Biochemist: The site on this target, an HMA domain-containing protein from Cytophagales, poses a mixed problem. Greasy side chains such as Ile3, Leu5 and Ile33 sit among charged ones: Lys30 and Arg43 are basic, Asp34 and Glu36 acidic. A binder must cover the grease without stranding a charge. Here are the sequences, numbered straight along each chain.

Target: MSIILFVTNIQHSDLEMLGAVLGDIPGVVKWTIDLEDCDHVLRIVGNGVCSDMLQGKLNEAGFTCRRMLDS

Starting antibody, heavy then light variable domain: VH: QVQLQQSGAELVKPGASVKISCKASGYTFTDLFMNWVKQRPGKGLEWIGQIYPKIGYINYNGKFKGKATLTADKSSSTAYMQFSSLTSEDSAVYFCAREPEEDGFGLDYWGQGTTLTVSS VL: DIQMTQTTSSLSASLGDRVSISCRASQDVRGQLNWYQQKPDGTVKLLIHYASTLQSGVPSRFSGSGFGTDYSLTITNLEQEDIATYFCQQEGIYPSTFGAGTKLEIK

Predicted complex (target, then binder):
Amino acid sequence: MSIILFVTNIQHSDLEMLGAVLGDIPGVVKWTIDLEDCDHVLRIVGNGVCSDMLQGKLNEAGFTCRRMLDS
Amino acid sequence: QVQLQQSGAELVKPGASVKISCKASGYTFTDLFMNWVKQRPGKGLEWIGQIYPKIGYINYNGKFKGKATLTADKSSSTAYMQFSSLTSEDSAVYFCAREPEEDGFGLDYWGQGTTLTVSS
Amino acid sequence: DIQMTQTTSSLSASLGDRVSISCRASQDVRGQLNWYQQKPDGTVKLLIHYASTLQSGVPSRFSGSGFGTDYSLTITNLEQEDIATYFCQQEGIYPSTFGAGTKLEIK
């Protein structure tokens, strides 16, 4: 199991579409979003998922996202 | 066996600060989010926030931003929550609770709770 | 913030009974709804995650159901050990929020 965090432009109105996009990706177990902060952090829990592939799928759906890296 | 051991009860005066600890054992501390929850009688449970120790990412409930500070010490597998400027409304039982290894849903192990009493 | 409503604050039942506890979210939480048991001594145990998935080690007489905004916890064949307060929690949209709890007593 791995945890991947993205900084995004996702809004509340996007959640149905986001769920459809992520639900089609094999290995995604759970996703959550923090809409209260300015970074709108998307958290993905998955098995065998690639962060570059996830980012590509999200960008294709019209979402901007960048991976939050270790500090 | 997973265990979350919290520090003991605190009795403090208004305006003081307190730091509550949560020592984790039986799993890899840095792999999972640690969450903090407040319980007051009649107010139910309130989620304070969470920390991901691997990278230091913290997600606060906006209600607790500026009141609570979450930290983690990876070398001791211990999460901390510090309160500042305490008032009687901060009197509560505080829990740490981890997220599960398997599918990431829910809070599968909880600490025993730390009772904080703020009185004049 | 998503408000979680448990309309029943306390519930009294007999050993062997079946009870259901309701939880309503103010918005769709996409099934990311969990149920917890808090015993009178204060200890908390996760029972159900993701609306209906039973935690390992939890008796099969516990079950969860629902989707969208309406969820329920069902307990069959009530036992003395089931005396507790039951909370729902959503984690679909942060901040995570809890219901006010439903206290179950065995008469």

Structural biologist: I'll mark binder residues H: or L:; those without a prefix are the target's. Every structure and every verdict here is computed; nobody has measured binding. The template is the best design so far, and each round starts from it.

Biochemist: First, H:Tyr52→Trp in CDR-H2 together with H:Pro100→Lys in CDR-H3. What happens?

Structural biologist: The pair scores above the start and becomes the template. H:Tyr52 packs against Ile3 and Leu5, and H:Trp52 does the same. Neither H:Pro100 nor H:Lys100 holds a steady contact. Trp's larger aromatic surface may help on this greasy patch, but the contacts don't show it, and the two substitutions can't be separated.

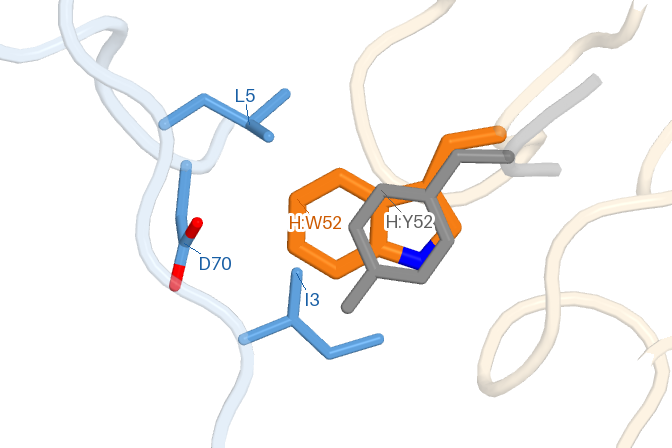
H:Tyr52→Trp near Ile3, Leu5 and Asp70, with the old side chain gray, the new one orange and the target's residues blue. These views use one predicted model apiece and draw its polar contacts as dashes; the discussion ignores those that don't recur across predictions.

Biochemist: Next, H:Gly104→Tyr, also in CDR-H3. It puts a large side chain where there was none.

Structural biologist: It scores about level with the template, which stays. H:Gly104 only grazes Lys30. H:Tyr104 packs on Met1, Ser2, Ile3 and Val45, its side chain hydrogen-bonds to the backbone of Met1, and its own backbone bonds to Lys30. So many new contacts with no predicted gain suggest a hidden cost, though the model doesn't reveal one.

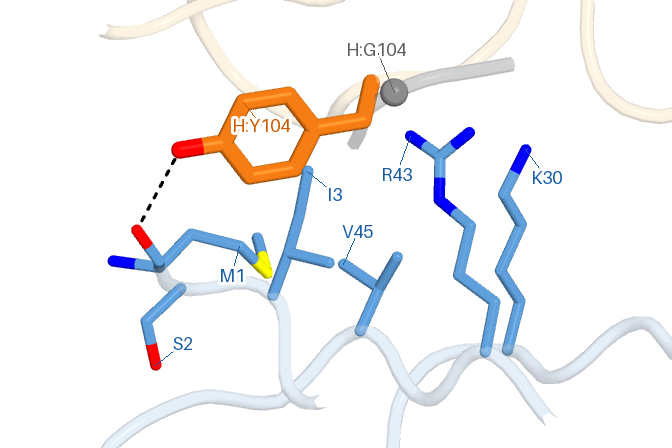
H:Gly104→Tyr beside Met1, Ser2, Ile3, Lys30, Arg43 and Val45.

Biochemist: H:Tyr57→Phe in CDR-H2 removes just a hydroxyl. Does that matter?

Structural biologist: Yes, it scores below the template, so Tyr stays. Both rings pack on Leu5, Val41 and Met68. Elsewhere, the backbone hydrogen bond from H:Gly62 to Glu36 disappears. The polar hydroxyl probably does something useful, but the listed contacts don't say what.

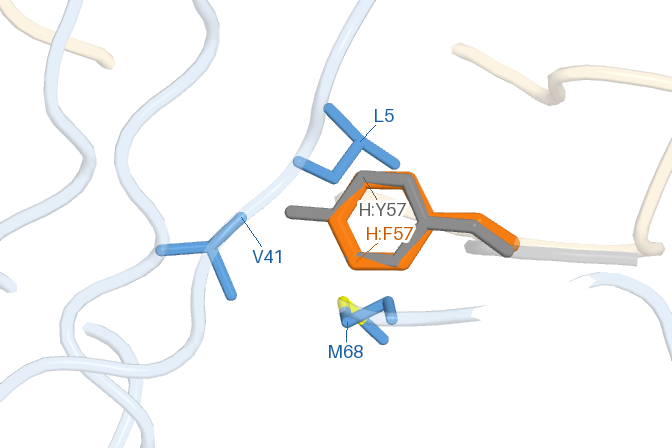
H:Tyr57→Phe over Leu5, Val41 and Met68.

Biochemist: And H:Lys54→Arg, in the same loop, one basic residue for another?

Structural biologist: No real change, and the template stands. H:Lys54 makes only slight contact with Asp70, while H:Arg54 packs against it. Since both side chains are positive, the charge offered to Asp70 is the same, which may be why the score hardly moves.

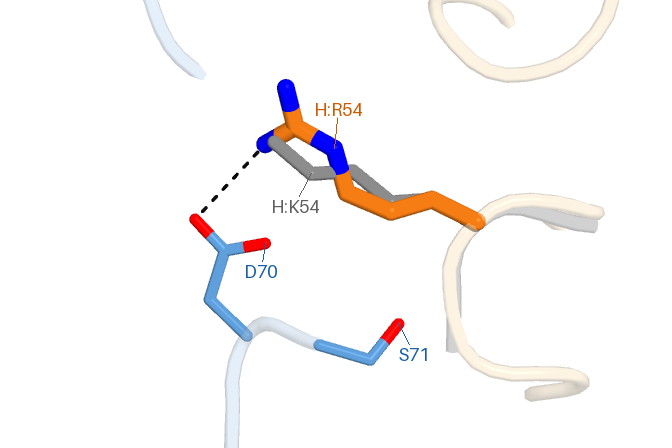
H:Lys54→Arg near Asp70 and Ser71.

Biochemist: Now two together: H:Phe33→Arg in CDR-H1 and H:Tyr57→Ser in CDR-H2.

Structural biologist: This round scores far below the template, which is kept. H:Phe33 packs on Ile3, Leu5 and Arg43, and H:Tyr57 on Leu5, Val41 and Met68. With both replaced, the predicted complex is too uncertain to read contacts from. Two aromatic surfaces go at once, and the new Arg would probably sit poorly near Arg43, but the blame can't be divided.

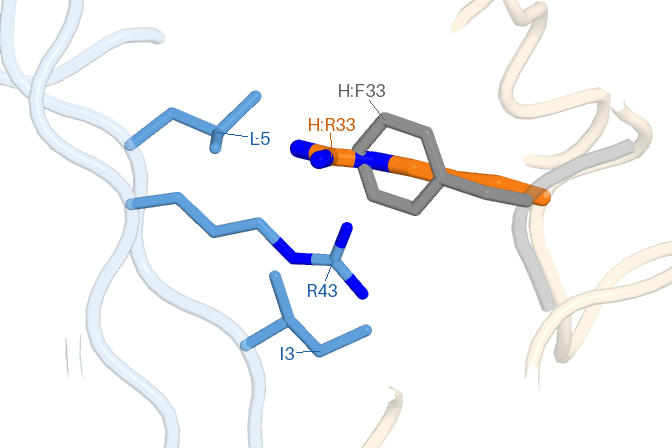
H:Phe33→Arg, with the variant laid onto the earlier design's pose, near Ile3, Leu5 and Arg43.

Biochemist: Over to the light chain: L:Ile93→Phe in CDR-L3.

Structural biologist: That scores above the template and replaces it. L:Ile93 lies only lightly against His12, Leu15 and Ile33; L:Phe93 packs firmly on Leu15 and Ile33. The likeliest reason is size, with a bigger greasy side chain covering more of a greasy surface. Nearby, the backbone of L:Gly92 now pairs with that of Ile33, and L:Asp1 gains a backbone hydrogen bond to Glu36 as H:Gly62 loses its own.

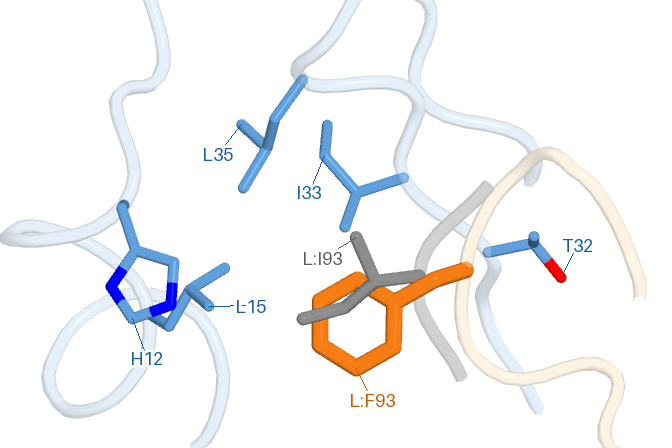
L:Ile93→Phe facing His12, Leu15, Thr32, Ile33 and Leu35.

Biochemist: Its neighbour next, L:Gly92→Asp.

Structural biologist: Far below the template, so Gly stays. L:Asp92 merely brushes Thr32, and the backbone pairing with Ile33 is lost at both L:92 and L:94. A negative charge is probably a poor match for the greasy surface around Ile33.

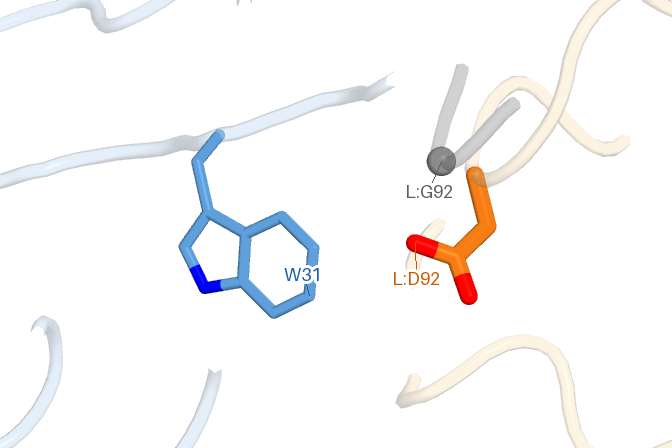
L:Gly92→Asp near Trp31.

Biochemist: Then L:Tyr50→His in CDR-L2 with L:Pro95→Leu in CDR-L3.

Structural biologist: The pair scores far below the template and is dropped. Neither original does much directly: L:Tyr50 lightly touches Val29, and L:Pro95 lightly touches Glu36. L:His50 loses its contact, and L:Leu95 keeps a slight one. The larger losses are elsewhere, including the hydrogen bond between H:Asn59 and Asp34. The cause may be indirect, and the two substitutions can't be told apart.

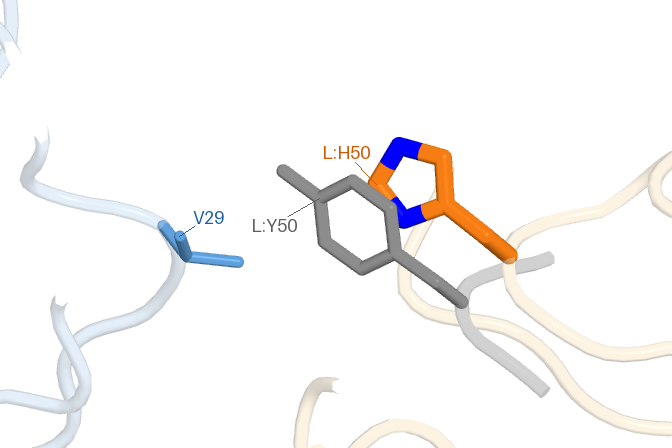
L:Tyr50→His near Val29.

Biochemist: What about L:Tyr94→Asp, in CDR-L3?

Structural biologist: It, too, falls far below the template, and Tyr remains. L:Tyr94 packs on Thr32 and Asp34 while its backbone pairs with Ile33. L:Asp94 loses all of that and sets a negative charge close to Asp34, so repulsion is a reasonable inference.

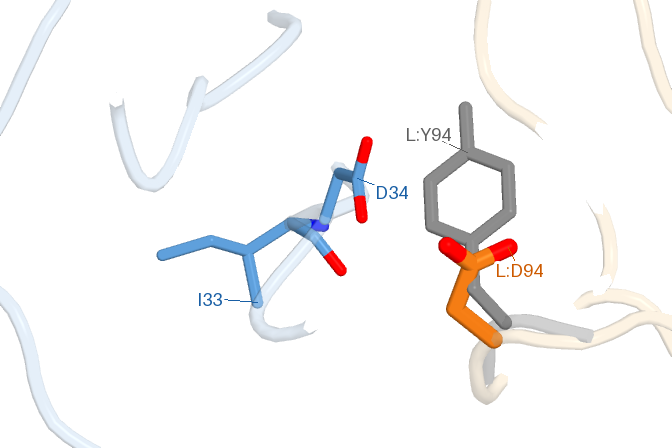
L:Tyr94→Asp, with the old binder laid onto the new pose, near Ile33 and Asp34.

Biochemist: Another pair: H:Phe33→Lys in CDR-H1 and L:Gln32→Asn in CDR-L1.

Structural biologist: Far below the template again, with no pose reliable enough to interpret. In the template, H:Phe33 packs on Ile3 and Arg43. L:Gln32 packs on Lys30, and its side chain hydrogen-bonds to the backbone of Trp31. Lys near Arg43 puts like charges together, while Asn is shorter than Gln; either could hurt, and this round can't say which does.

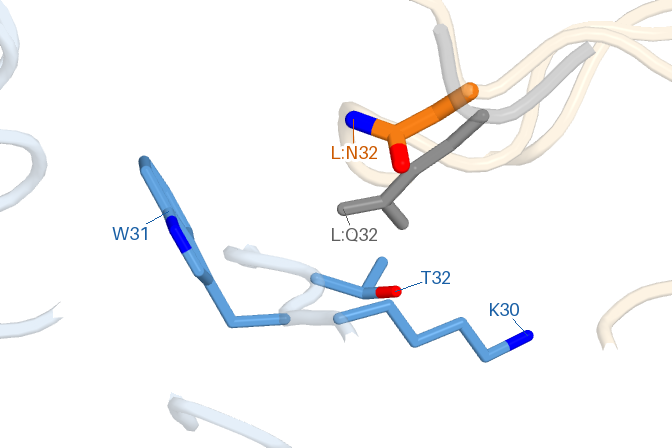
L:Gln32→Asn, with the variant laid onto the earlier design's pose, near Lys30, Trp31 and Thr32.

Biochemist: Back to L:92, this time L:Gly92→Phe.

Structural biologist: This one scores above the template and takes its place. L:Phe92 packs on Trp31 and Ile33 and keeps the backbone pairing with Ile33. Asp fails at this position and Phe succeeds, so the site seems to favor an aromatic, uncharged side chain. The hydrogen bond from L:Arg30 to the backbone of Trp31 is lost, evidently at an affordable price in the model.

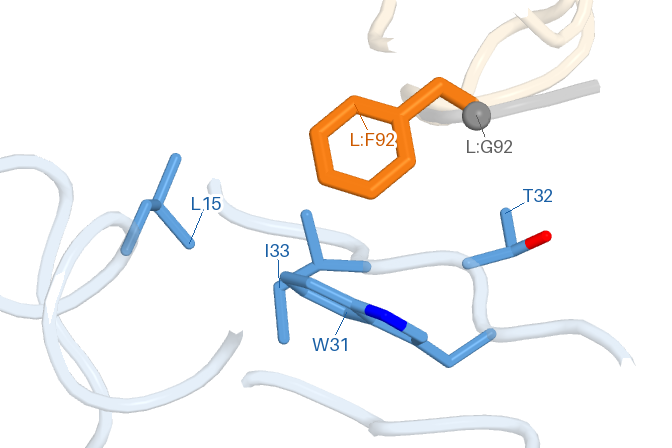
L:Gly92→Phe among Leu15, Trp31, Thr32 and Ile33.

Biochemist: H:Leu32→Ile, in CDR-H1?

Structural biologist: Indistinguishable from the template, which is unchanged. Leu and Ile each make only marginal contact with Met1. They are also alike in size and greasiness, so little difference is expected.

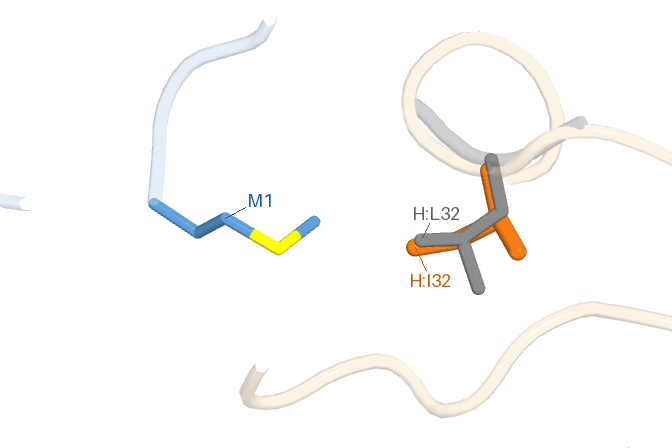
H:Leu32→Ile near Met1.

Biochemist: H:Glu99→Tyr, in CDR-H3, trades a charge for an aromatic ring.

Structural biologist: It lands far below the template, so Glu stays. H:Glu99 forms a salt bridge with Arg43. H:Tyr99 packs on Lys30 and Arg43 and hydrogen-bonds to Lys30, yet those contacts don't make up the difference. Losing the negative charge opposite Arg43 is the probable reason.

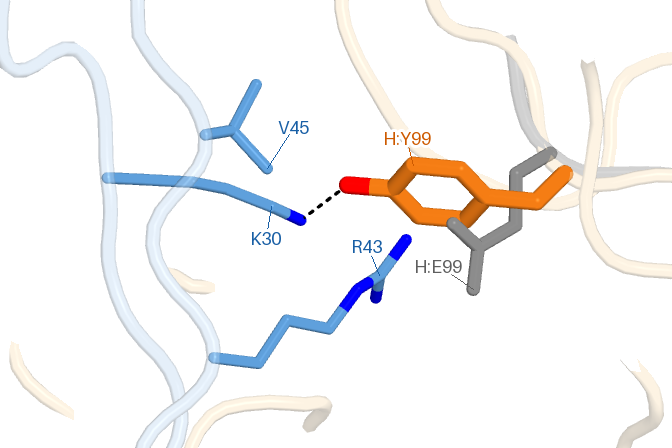
H:Glu99→Tyr near Lys30, Arg43 and Val45.

Biochemist: H:57 once more, now H:Tyr57→Asp.

Structural biologist: Far below the template, and the predicted complex is again too uncertain to read. H:Tyr57 packs on Leu5 and Met68 in the current template. Asp is small and charged, so it probably can't replace that greasy contact.

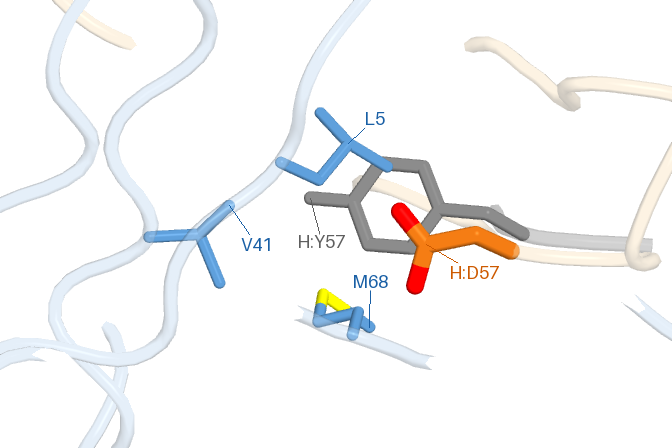
H:Tyr57→Asp near Leu5, Val41 and Met68.

Biochemist: And H:Phe33→Tyr, paired with L:Pro95→Gly?

Structural biologist: Far below the template, which holds. H:Tyr33 still packs on Ile3 and Arg43, as Phe does. L:Gly95 loses the slight touch on Glu36, L:Glu91 loses its backbone hydrogen bond to Thr32, and L:Phe93 no longer packs on Ile33. The damage shows in the light chain, which may point to L:95, but the added hydroxyl at H:33 can't be cleared.

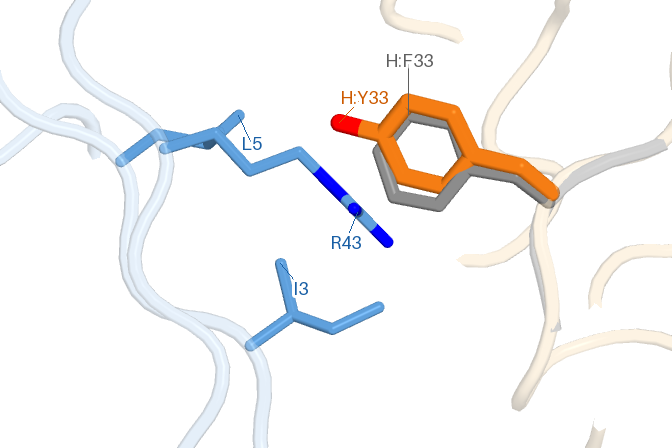
H:Phe33→Tyr near Ile3, Leu5 and Arg43.

Biochemist: H:Phe105→Ala, in CDR-H3, cuts a large ring down to a methyl group.

Structural biologist: The score is about the same, and the template stays. H:Phe105 packs on Val29 and Lys30; H:Ala105 keeps only Lys30. Meanwhile, L:Tyr50 packs on Lys30 and its side chain hydrogen-bonds to the backbone of Val29, which may compensate for the lost ring.

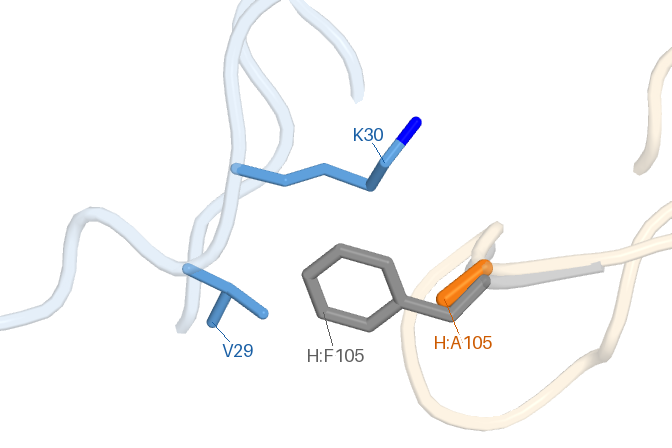
H:Phe105→Ala near Val29 and Lys30.

Biochemist: Which design stands as the best overall?

Structural biologist: The one carrying H:Trp52, H:Lys100, L:Phe92 and L:Phe93. It scores far above the start, and its predicted interface is confident.

Best design, heavy then light variable domain: VH: QVQLQQSGAELVKPGASVKISCKASGYTFTDLFMNWVKQRPGKGLEWIGQIWPKIGYINYNGKFKGKATLTADKSSSTAYMQFSSLTSEDSAVYFCAREKEEDGFGLDYWGQGTTLTVSS VL: DIQMTQTTSSLSASLGDRVSISCRASQDVRGQLNWYQQKPDGTVKLLIHYASTLQSGVPSRFSGSGFGTDYSLTITNLEQEDIATYFCQQEFFYPSTFGAGTKLEIK

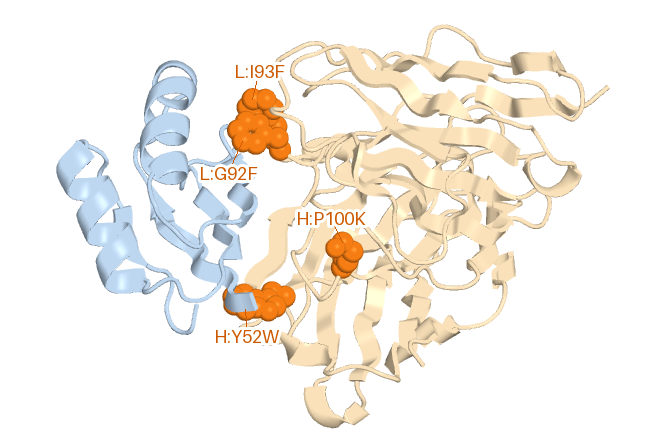
The whole final complex, with the target pale blue, the binder pale orange and the side chains that differ from the start shown as orange spheres.

Biochemist: So what does this target want from a binder?

Structural biologist: The predictions favor aromatic side chains over the greasy patches and opposite charges on the basic residues. On the light chain, Phe at L:92 and L:93 covers Trp31, Ile33 and Leu15, and Tyr at L:94 suits Thr32 and Asp34. On the heavy chain, H:57 wants Tyr specifically: Phe is worse and Asp much worse. Trp at H:52 is favored, though only as tested with H:Lys100. Keep Glu at H:99 to face Arg43.

Biochemist: And what should a designer avoid?

Structural biologist: Acidic residues at H:57, L:92 and L:94. Be wary of replacing Phe at H:33: Arg, Lys and Tyr all coincide with large drops, but each came with a second substitution. The same doubt covers L:32, L:50 and L:95. H:32, H:54, H:104 and H:105 look tolerant of the single changes tried, so they are weaker places to seek a gain. And new contacts alone are no guarantee, as H:Tyr104 and H:Tyr99 show.